# Reading substitutions in a minibinder for a phospholipase D-like protein

The starting design is a 63-residue minibinder that rests two helices and a short strand against its target, a phospholipase D-like domain-containing protein from an unclassified Paraburkholderia.

Target sequence: SLEPDLAPKTVASLGTLRRRRRNRNEALWAGGQPCVAFVARDNLINRRAIEKAYLTAIGQARSEVLLANPYFMPGRKLRRALVYAARRGVDVKLIIGRKEFTALDYAVPFLYRALLKAGVQIAEYEKTLLHGKVAVVDSNWGTVGSSNLDALSLMLNNEANVVLVNDPSIGALREAILVAFKDSRRIDEARYEARPAGERFLNWLAYTSYRAVMKLLTVGGYD

Starting binder: MKDFRKESPEDLHQDVFDRTRPLLINPDAPKWSDEEMIERLRELAELIAVNSGIEVDYIGEDQ

Predicted complex (target, then binder):
């Protein structure tokens, strides 16, 4: 038949290119309609766009939350969302990248206690460098992006995330996160609580210093 | 931006898989600038949308 494949592909691609910016709030992520969104954060109108997407998805989670990020220094809202999800019985898994001697490497473990007590499963990925900034919630919501889960990425930097709702590609992302979790060193709560006093002090010092600096830089927005 | 309209459905599926894995776990992943990372993410969104027969919702950008 004459040119059947050209016409359908061309029309579909033109529809994609003409897609207008849509004002998206928590209802988009809760509605369950299939979508692929490109969510940009800026310092003007969309200052917390990426954080809001995470909070909405995690707040509505019913079965699982899978997160992988090279840095994990979220503010109180995101930490509470993860704790509350775990308390609801949601299977929450966090993969956090291991880095060489940085202040963040000393600060991040300070945040583990509340998460572990709530039942959040935390693992540190040590096999190779973890570059992913990815999450899957309930196998029907997923994201991959440039935004780390920290104050700079969520509140100050220009960042973007692809957000997926009810798209088949979420399955591939989910499998990648689960493989990475299996390849990671699980943080045991009892061993974590048995850390030497010196290490506990360094974790506290690093975290409180980070919090103070980030609170200043975000004009109180962090925590 | 790469024109994903000209790829076969099988190639599109493989491209989604191939682009997703390095963003998560790739020991040889290049250190992209912020602008390069954002462009790769835009390309990924368009690829996934074409593969699924839907349109990308651009949120936080001017019309």
């Amino acid at each position: 038949s004459l040119e059947p494949d050209l016409a359908p592909k061309t029309v579909a691609s033109l529809g994609t290119l003409r897609r207008r910016r849509r004002n998206r709030n928590e209802a988009l992520w809760a509605g369950g309609q299939p979508c692929v969104a490109f969510v940009a954060r800026d310092n003007l109108i969309n200052r917390r766009a990426i954080e809001k997407a995470y909070l909405t998805a995690i707040g509505q989670a019913r079965s699982e939350v899978l997160l992988a990020n090279p840095y994990f220094m979220p503010g109180r809202k995101l930490r509470r969302a993860l704790v509350y999800a775990a308390r609801r019985g949601v299977d929450v898994k966090l993969i956090i990248g291991r880095k060489e001697f940085t202040a963040l490497d000393y600060a991040v473990p300070f945040l583990y206690r509340a998460l572990l007590k709530a039942g959040v499963q935390i693992a540190e990925y040590e096999k190779t460098l973890l570059h992913g900034k990815v999450a899957v919630v309930d196998s029907n919501w997923g994201t991959v992006g440039s935004s780390n889960l920290d104050a700079l990425s969520l509140m100050l930097n220009n960042e973007a995330n692809v957000v997926l709702v009810n798209d088949p590609s979420i399955g591939a992302l989910r499998e990648a996160i689960l493989v990475a979790f299996k390849d990671s060193r699980r943080i045991d709560e009892a061993r974590y609580e048995a850390r030497p006093a010196g290490e506990r002090f360094l974790n506290w010092l690093a975290y409180t210093s980070y919090r103070a600096v980030m609170k200043l830089l975000t004009v109180g927005g962090y925590d | 931006m790469k024109d994903f309209r000209k790829e076969s459905p099988e190639d599109l599926h493989q491209d989604v898989f191939d682009r997703t894995r390095p963003l998560l776990i790739n020991p040889d992943a290049p250190k992209w600038s912020d602008e390069e990372m954002i462009e790769r993410l835009r390309e990924l969104a368009e690829l996934i949308a074409v593969n699924s027969g839907i349109e990308v919702d651009y949120i936080g950008e001017d019309q």

In the binder's first helix, Leu23 and Leu24 form backbone hydrogen bonds with target Gly132. Its second helix lays Leu41, Ala45 and Ile48 on a hydrophobic surface that includes target Val144, Val162 and Leu164. Binder Asp57 and Ile59 pair through their backbones with the target strand running from Val36 to Ala40.

All structures and binding effects here are model predictions, and experiments might show otherwise. Each mutant is built from, and compared with, the incumbent, the best design so far. Substitutions are always in the binder.

## 1. P27E

Pro27, in the loop after the first helix, rests against target Thr128. If the binder carried P27E, would binding get stronger?

Result: Yes, predicted binding gets much stronger, and this mutant becomes the incumbent. Glu27 still touches Thr128, but the binder shifts, bringing its His13 onto target Ala172 and its Val16 onto Ser169 and Ala172. Removing proline's rigid ring may let the first helix settle more fully.

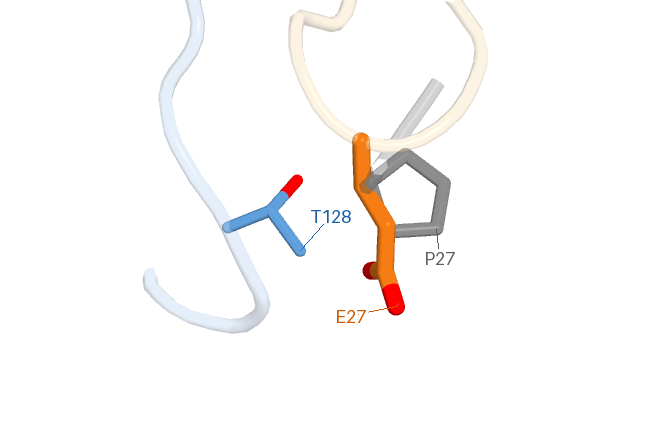
P27E beside target Thr128, with the old side chain gray, the new one orange and target residues blue. Each close-up shows one of several predicted models, with close polar atoms joined by dashes; only those that persist from model to model count as bonds in the text.

## 2. N26G

Loop residue Asn26 shares a backbone hydrogen bond with target Leu129 and leans on His131. After N26G, does the binder attach better?

Result: No, it is predicted to attach far less well, so the incumbent stays. Gly26 only grazes target Thr128, Leu129 and His131, and the hydrogen bond is gone. Glycine's flexibility probably leaves the loop less able to hold its bonding shape.

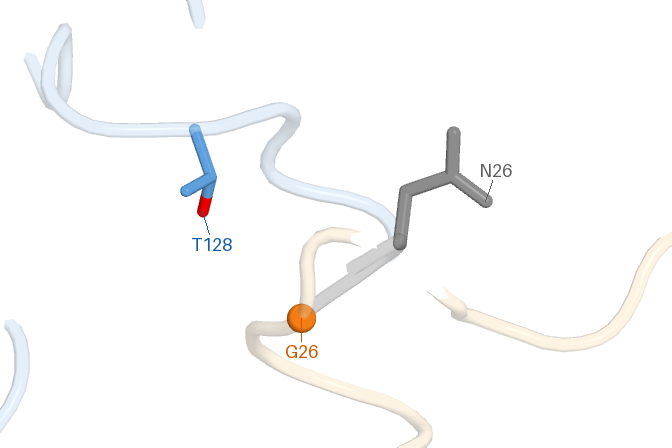
N26G near target Thr128, with the old binder laid onto the new pose.

## 3. T20V/I25F/E55S/D57R

In the first helix, Thr20 touches target Ala176 and Ile25 touches Tyr125. Glu55 skims target Val36, while Asp57 pairs with Val36 and Phe38. Does T20V/I25F/E55S/D57R give the target a stronger partner?

Result: No, a roughly equivalent one in the model, and it is not kept. Val20 meets target Val134 and Leu173, Phe25 adds Val179 and Ala180, and Ser55 stays marginal. Arg57 keeps the pairing and reaches target Asp5 and Ala7. Losses elsewhere, including binder Leu23 against target Val144, may offset these gains.

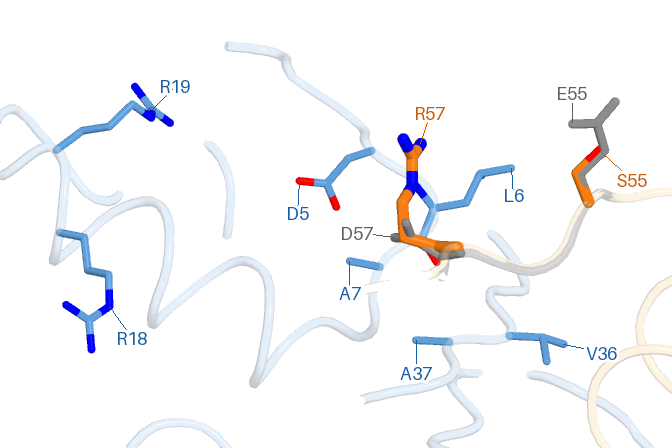
D57R and E55S, with target residues including Asp5, Ala7, Val36 and Ala37.

## 4. L23I

Leu23 bonds through its backbone to target Gly132 and presses on Val144. Statement: L23I would impair recognition of the target. True?

Result: Not true; predicted recognition stays steady, and the incumbent stands. Ile23 makes the same contacts, suggesting that either branched hydrocarbon fits here.

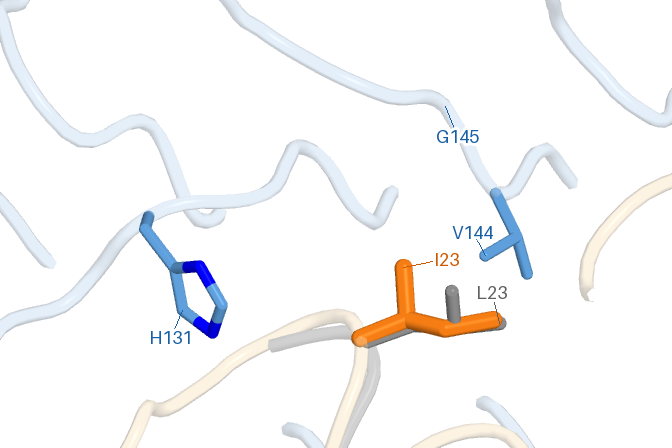
L23I beside target His131, Val144 and Gly145.

## 5. L24M

Leu24 nestles against target Leu130 and Val134, with backbone bonds to His131 and Gly132. Would L24M strengthen binding?

Result: No, computed binding stays about the same, and Leu24 remains. Met24 preserves the bonds and the Val134 contact while trading Leu130 for Ala176, apparently an even exchange of nonpolar surface.

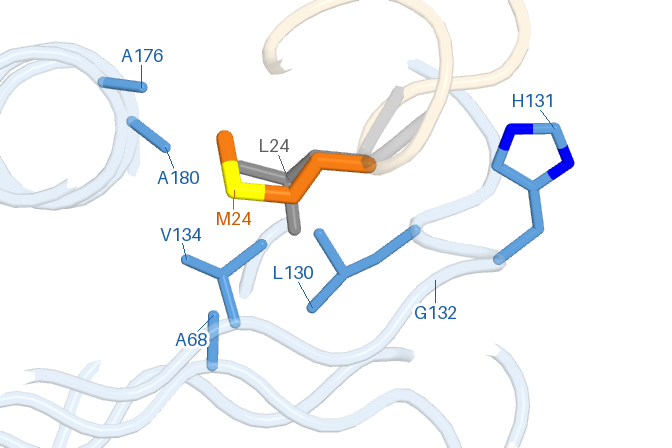
L24M among target residues including Leu130, Val134 and Ala176.

## 6. I54V

Ile54, in the loop before the binder's strand, covers target Cys35 and Val36. Does the binder attach better after I54V?

Result: No, the model has it attaching about as before, so Ile54 stays. The shorter valine only brushes target Pro34 and Val36, but binder Ser52 now touches Pro34, perhaps compensating.

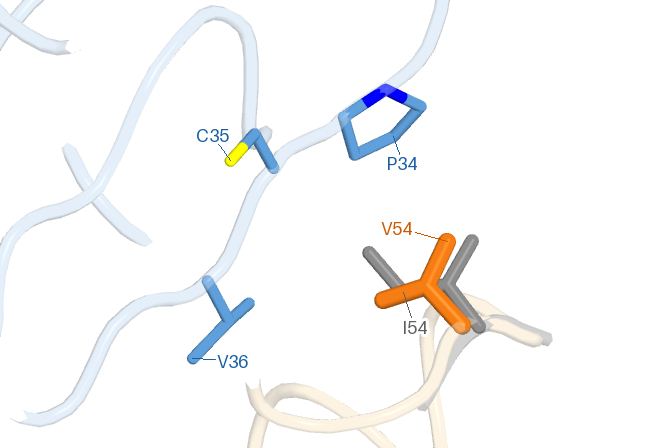
I54V next to target Pro34, Cys35 and Val36.

## 7. E27T/I54L/D57Y/E61W

Glu27 touches target Thr128, Ile54 covers Cys35 and Val36, Asp57 pairs with the target strand, and Glu61 lies on Phe38. Does E27T/I54L/D57Y/E61W make a stronger partner?

Result: No, a far weaker one is predicted, and it is dropped. Leu54 touches target Pro34 and Cys35, and Tyr57 keeps the pairing, but Thr27 and Trp61 make only glancing contact. The binder shifts, and its Val16, Phe17 and Thr20 lose contacts with target Ser169, Val179 and Ala176, respectively. That loosening of the first helix may explain the decline, though no single substitution can be blamed.

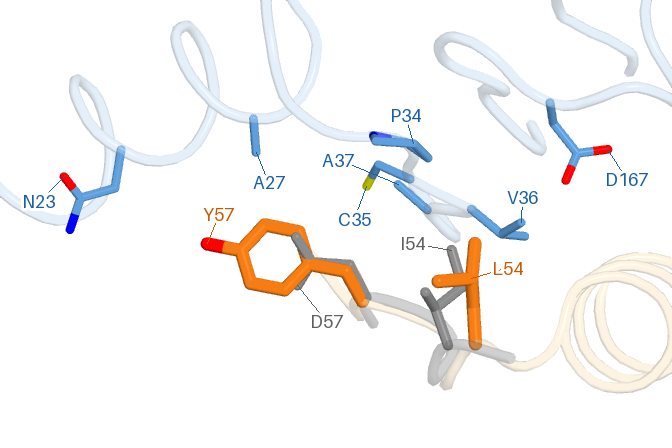
D57Y and I54L, with target residues including Pro34, Cys35, Val36 and Ala37.

## 8. D15E

Asp15, in the first helix, has no lasting contact with the target. Statement: D15E would impair recognition. True?

Result: Not true; modelled recognition holds steady, and the incumbent is unchanged. Glu15 keeps the negative charge and likewise stays clear of the target.

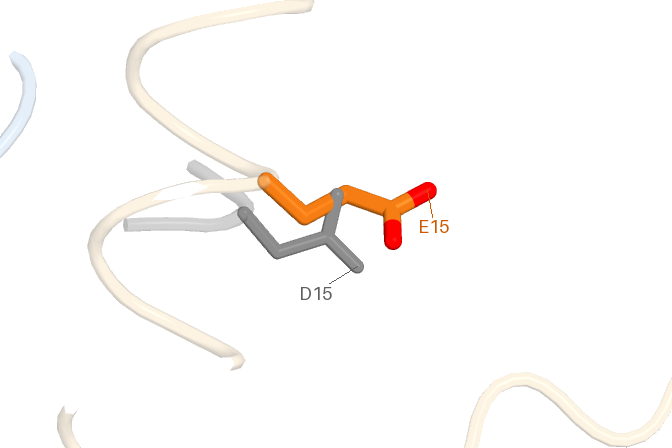
D15E, with no target residue close enough to be drawn.

## 9. D57S

Asp57 makes backbone bonds to target Val36 and Phe38 and touches Ala37. If the binder carried D57S, would it bind more strongly?

Result: No, predicted binding is about the same, so Asp57 stays. Serine retains all these contacts, as arginine and tyrosine did, which suggests that the backbone does the work here.

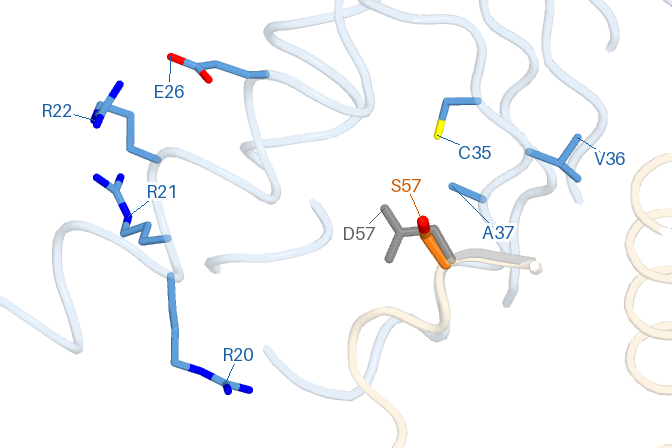
D57S beside target residues including Cys35, Val36 and Ala37.

## 10. E61A

Glu61, just past the binder's strand, lies against target Phe38. After E61A, is attachment better?

Result: No, it is computed to be about as before, and the mutant is set aside. Ala61 leaves Phe38 and only skims target Ala40, so the glutamate's contact probably contributes little.

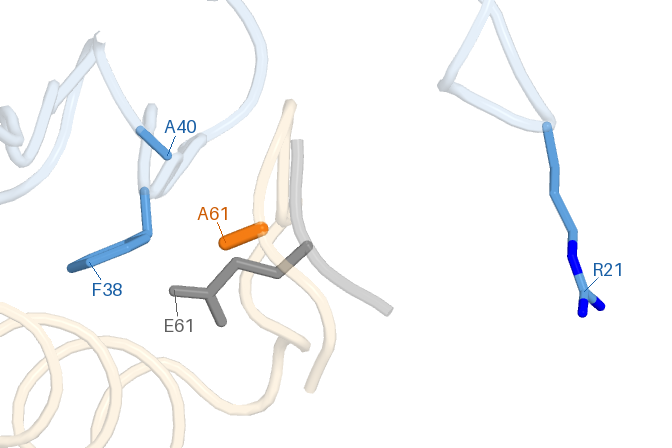
E61A near target Arg21, Phe38 and Ala40.

## 11. D15E/P22E/L23I/L24M

Asp15 is clear of the target and Pro22 grazes target His131. Leu23 and Leu24 bond to target Gly132 and touch Val144 and Val134, respectively. Does D15E/P22E/L23I/L24M give the target a stronger partner?

Result: Yes, the predicted partner is stronger, and it becomes the incumbent. Neither glutamate makes steady contact, while Ile23 and Met24 keep the backbone bonds. Binder Ile25 gains a backbone hydrogen bond to target Thr128, Ala29 meets His131 and Pro30 meets Leu129, although Asn26 loses His131.

Only P22E has not been tried alone; the others were each neutral. Removing this proline may relax the end of the helix, but the gain could also require the combination.

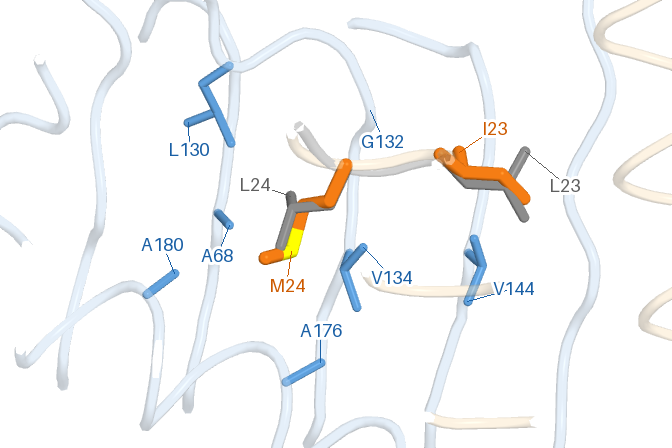
L24M and L23I, with target residues including Gly132, Val134, Val144 and Ala176.

## 12. L44Y

Leu44, in the second helix, rests on target Val144. Statement: L44Y would impair recognition. True?

Result: Not true; predicted recognition is about level, and Leu44 stays. Tyr44 spans target Val144 and Val162, so there seems to be room for a ring but little reward for it.

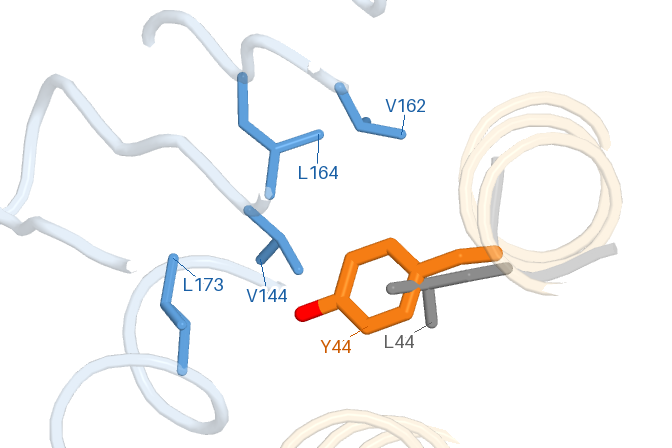
L44Y against target Val144, Val162, Leu164 and Leu173.

## 13. F17Y/E27Q/Y58F/E61R

Phe17 lies across target Glu175, Ala176 and Val179, and Glu27 touches Thr128. Tyr58 and Glu61 meet target Phe38, the latter also reaching Ala40. Would F17Y/E27Q/Y58F/E61R strengthen binding?

Result: No, modelled binding stays about the same, and none is carried forward. Tyr17 loses Val179 and Arg61 loses Phe38, while Gln27 and Phe58 keep their predecessors' contacts. Position 27 may therefore not need a negative charge.

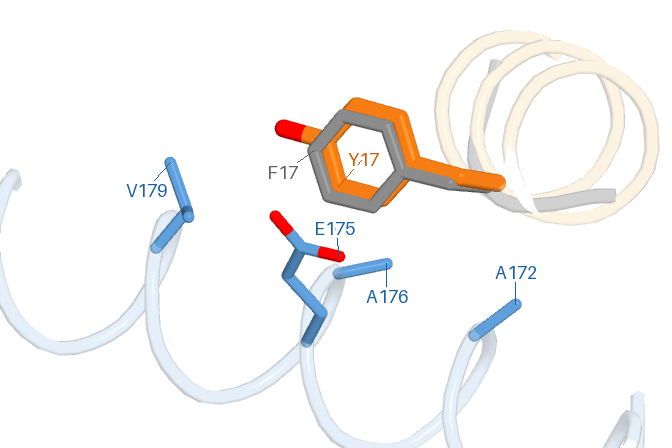
F17Y beside target Ala172, Glu175, Ala176 and Val179.

## 14. L12I/M24R/A45Q/D57E

Leu12 skims target Ser169, Met24 fits against Val134 and Ala176, Ala45 sits on Val162, and Asp57 pairs with the target strand. Does the binder attach better after L12I/M24R/A45Q/D57E?

Result: No, it is predicted to attach far less well, and the incumbent stays. The mutant cannot be placed reliably, so its contacts are unknown. Plausible causes are arginine's charge in a nonpolar site and glutamine's bulk where alanine fitted, but neither is isolated.

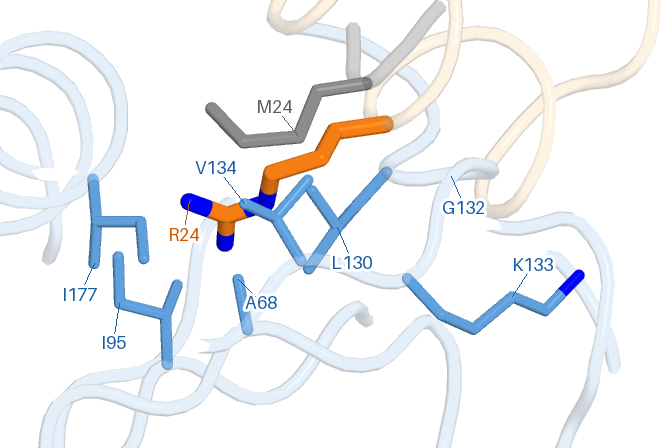
M24R laid onto the earlier design's pose, with target residues including Leu130, Gly132 and Val134.

## 15. G60Q

Gly60, just after the strand, hovers near target Ala40, Asp42 and Asn46. Does G60Q make a stronger partner?

Result: No, an equivalent one by prediction, so Gly60 remains. Gln60 merely brushes Ala40, suggesting that its side chain finds little to hold.

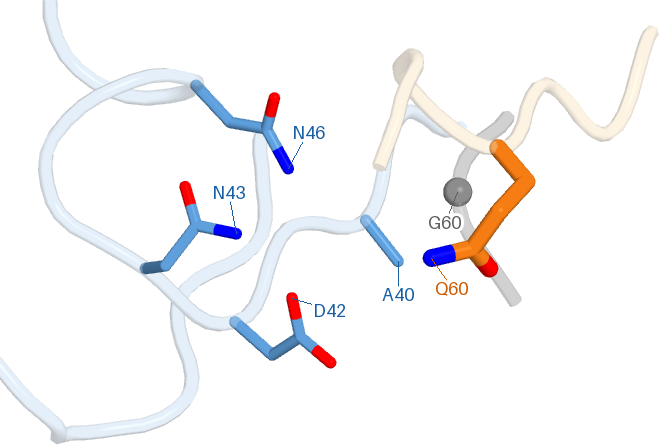
G60Q near target Ala40, Asp42, Asn43 and Asn46.

## 16. P30A/A49Y/S52T/E55N

Pro30 touches target Leu129 and His131. In the second helix, Ala49 sits on target Val36 and Ser52 hydrogen-bonds to Asp167; Glu55 grazes Val36. Statement: P30A/A49Y/S52T/E55N would impair recognition. True?

Result: True, predicted recognition is impaired, and the mutant is dropped. Thr52 keeps its bond and Asn55 gains a backbone bond to Val36, but Ala30 loses Leu129 and Tyr49 hardly reaches Val36. The binder shifts, taking its Ile54 off target Cys35 and Val36. Tyrosine may be too large for alanine's place, though the other substitutions could contribute.

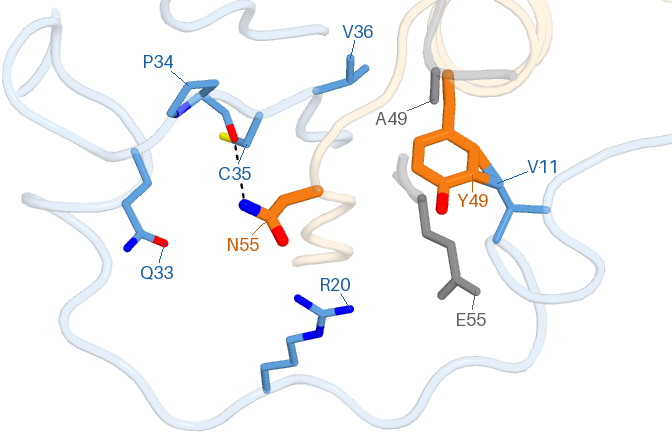
E55N and A49Y near target Pro34, Cys35 and Val36, with the old binder laid onto the new pose.

## 17. H13R/P30I/A49W/E61M

His13 touches target Ala172 and hydrogen-bonds to Glu175. Pro30 meets target Leu129 and His131, Ala49 meets Val36, and Glu61 meets Phe38 and Ala40. Would H13R/P30I/A49W/E61M strengthen binding?

Result: No, computed binding weakens instead, and the incumbent holds. Arg13 forms a salt bridge with Glu175 but leaves Ala172, Ile30 keeps only Leu129, and Met61 only Phe38. The binder shifts, and Trp49 abandons Val36 to graze target Leu14. Like the previous mutant, this one both replaces Pro30 and enlarges Ala49, so either could be responsible.

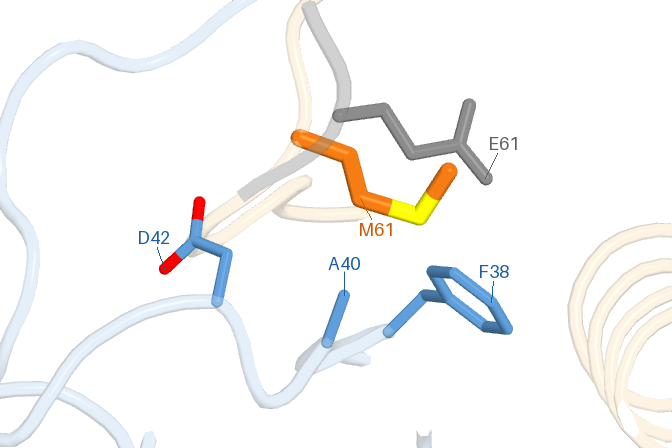
E61M beside target Phe38, Ala40 and Asp42.

## 18. M24E/L41E/R42N/E55Q

Met24 fits against target Val134 and Ala176, and Leu41 covers Val144, Gly145, Ser146, Ala160 and Val162. Arg42 leans on target Phe38, and Glu55 skims Val36. After M24E/L41E/R42N/E55Q, does the binder attach better?

Result: No, predicted attachment is far poorer, and the mutant is discarded. The model finds no dependable placement for it. Burying glutamates at the largely nonpolar sites of Met24 and Leu41 would be costly and is the likeliest explanation, though neither is tested alone.

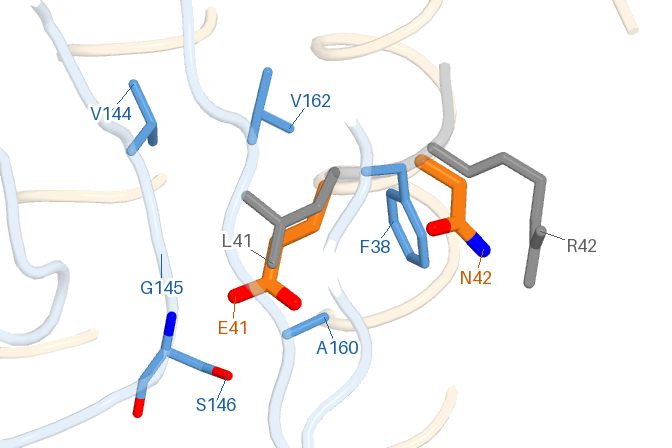
L41E and R42N laid onto the earlier design's pose, with target residues including Phe38, Val144 and Val162.

## The best design and what the target wants

The best design comes from mutant 11 and carries D15E/P22E/L23I/L24M/P27E. Its interface is modelled with confidence, and its predicted binding is far better than the starting design's.

Final binder: MKDFRKESPEDLHQEVFDRTREIMINEDAPKWSDEEMIERLRELAELIAVNSGIEVDYIGEDQ

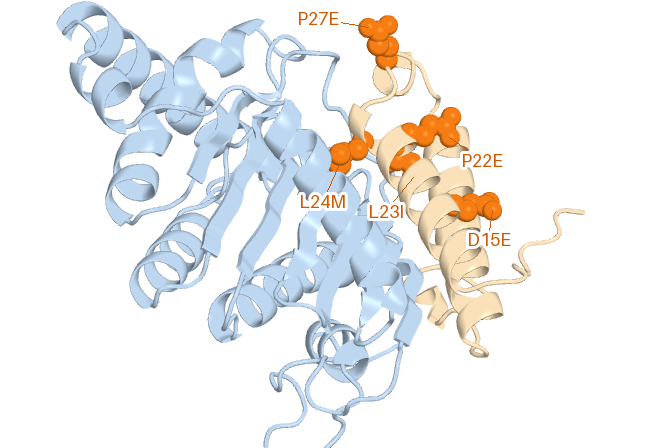
The whole final complex, with the target pale blue, the binder pale orange and side chains that differ from the start as orange spheres.

The predictions favor a first helix seated along target Ser169 to Val179 through binder His13, Val16, Phe17 and Thr20. They favor leucine or isoleucine at binder position 23 and leucine or methionine at 24, with backbones bonded to target Gly132. Nearby, they favor keeping Asn26 and replacing Pro27, for which glutamate works, and perhaps Pro22.

In the second helix, the favored design puts hydrophobic Leu41, Leu44 and Ile48 over target Val144, Val162 and Leu164, with small alanines at 45 and 49 and a hydroxyl at 52 for target Asp167. The binder's strand pairs with target Val36 to Ala40 through the backbones of residues 57 and 59, while side chains at 57, 60 and 61 appear to matter little.

The predictions argue most directly against glycine at binder position 26. On the less certain evidence of combined substitutions, they also disfavor charges at 24 or 41, bulk at 45 or 49, and the loss of Pro30.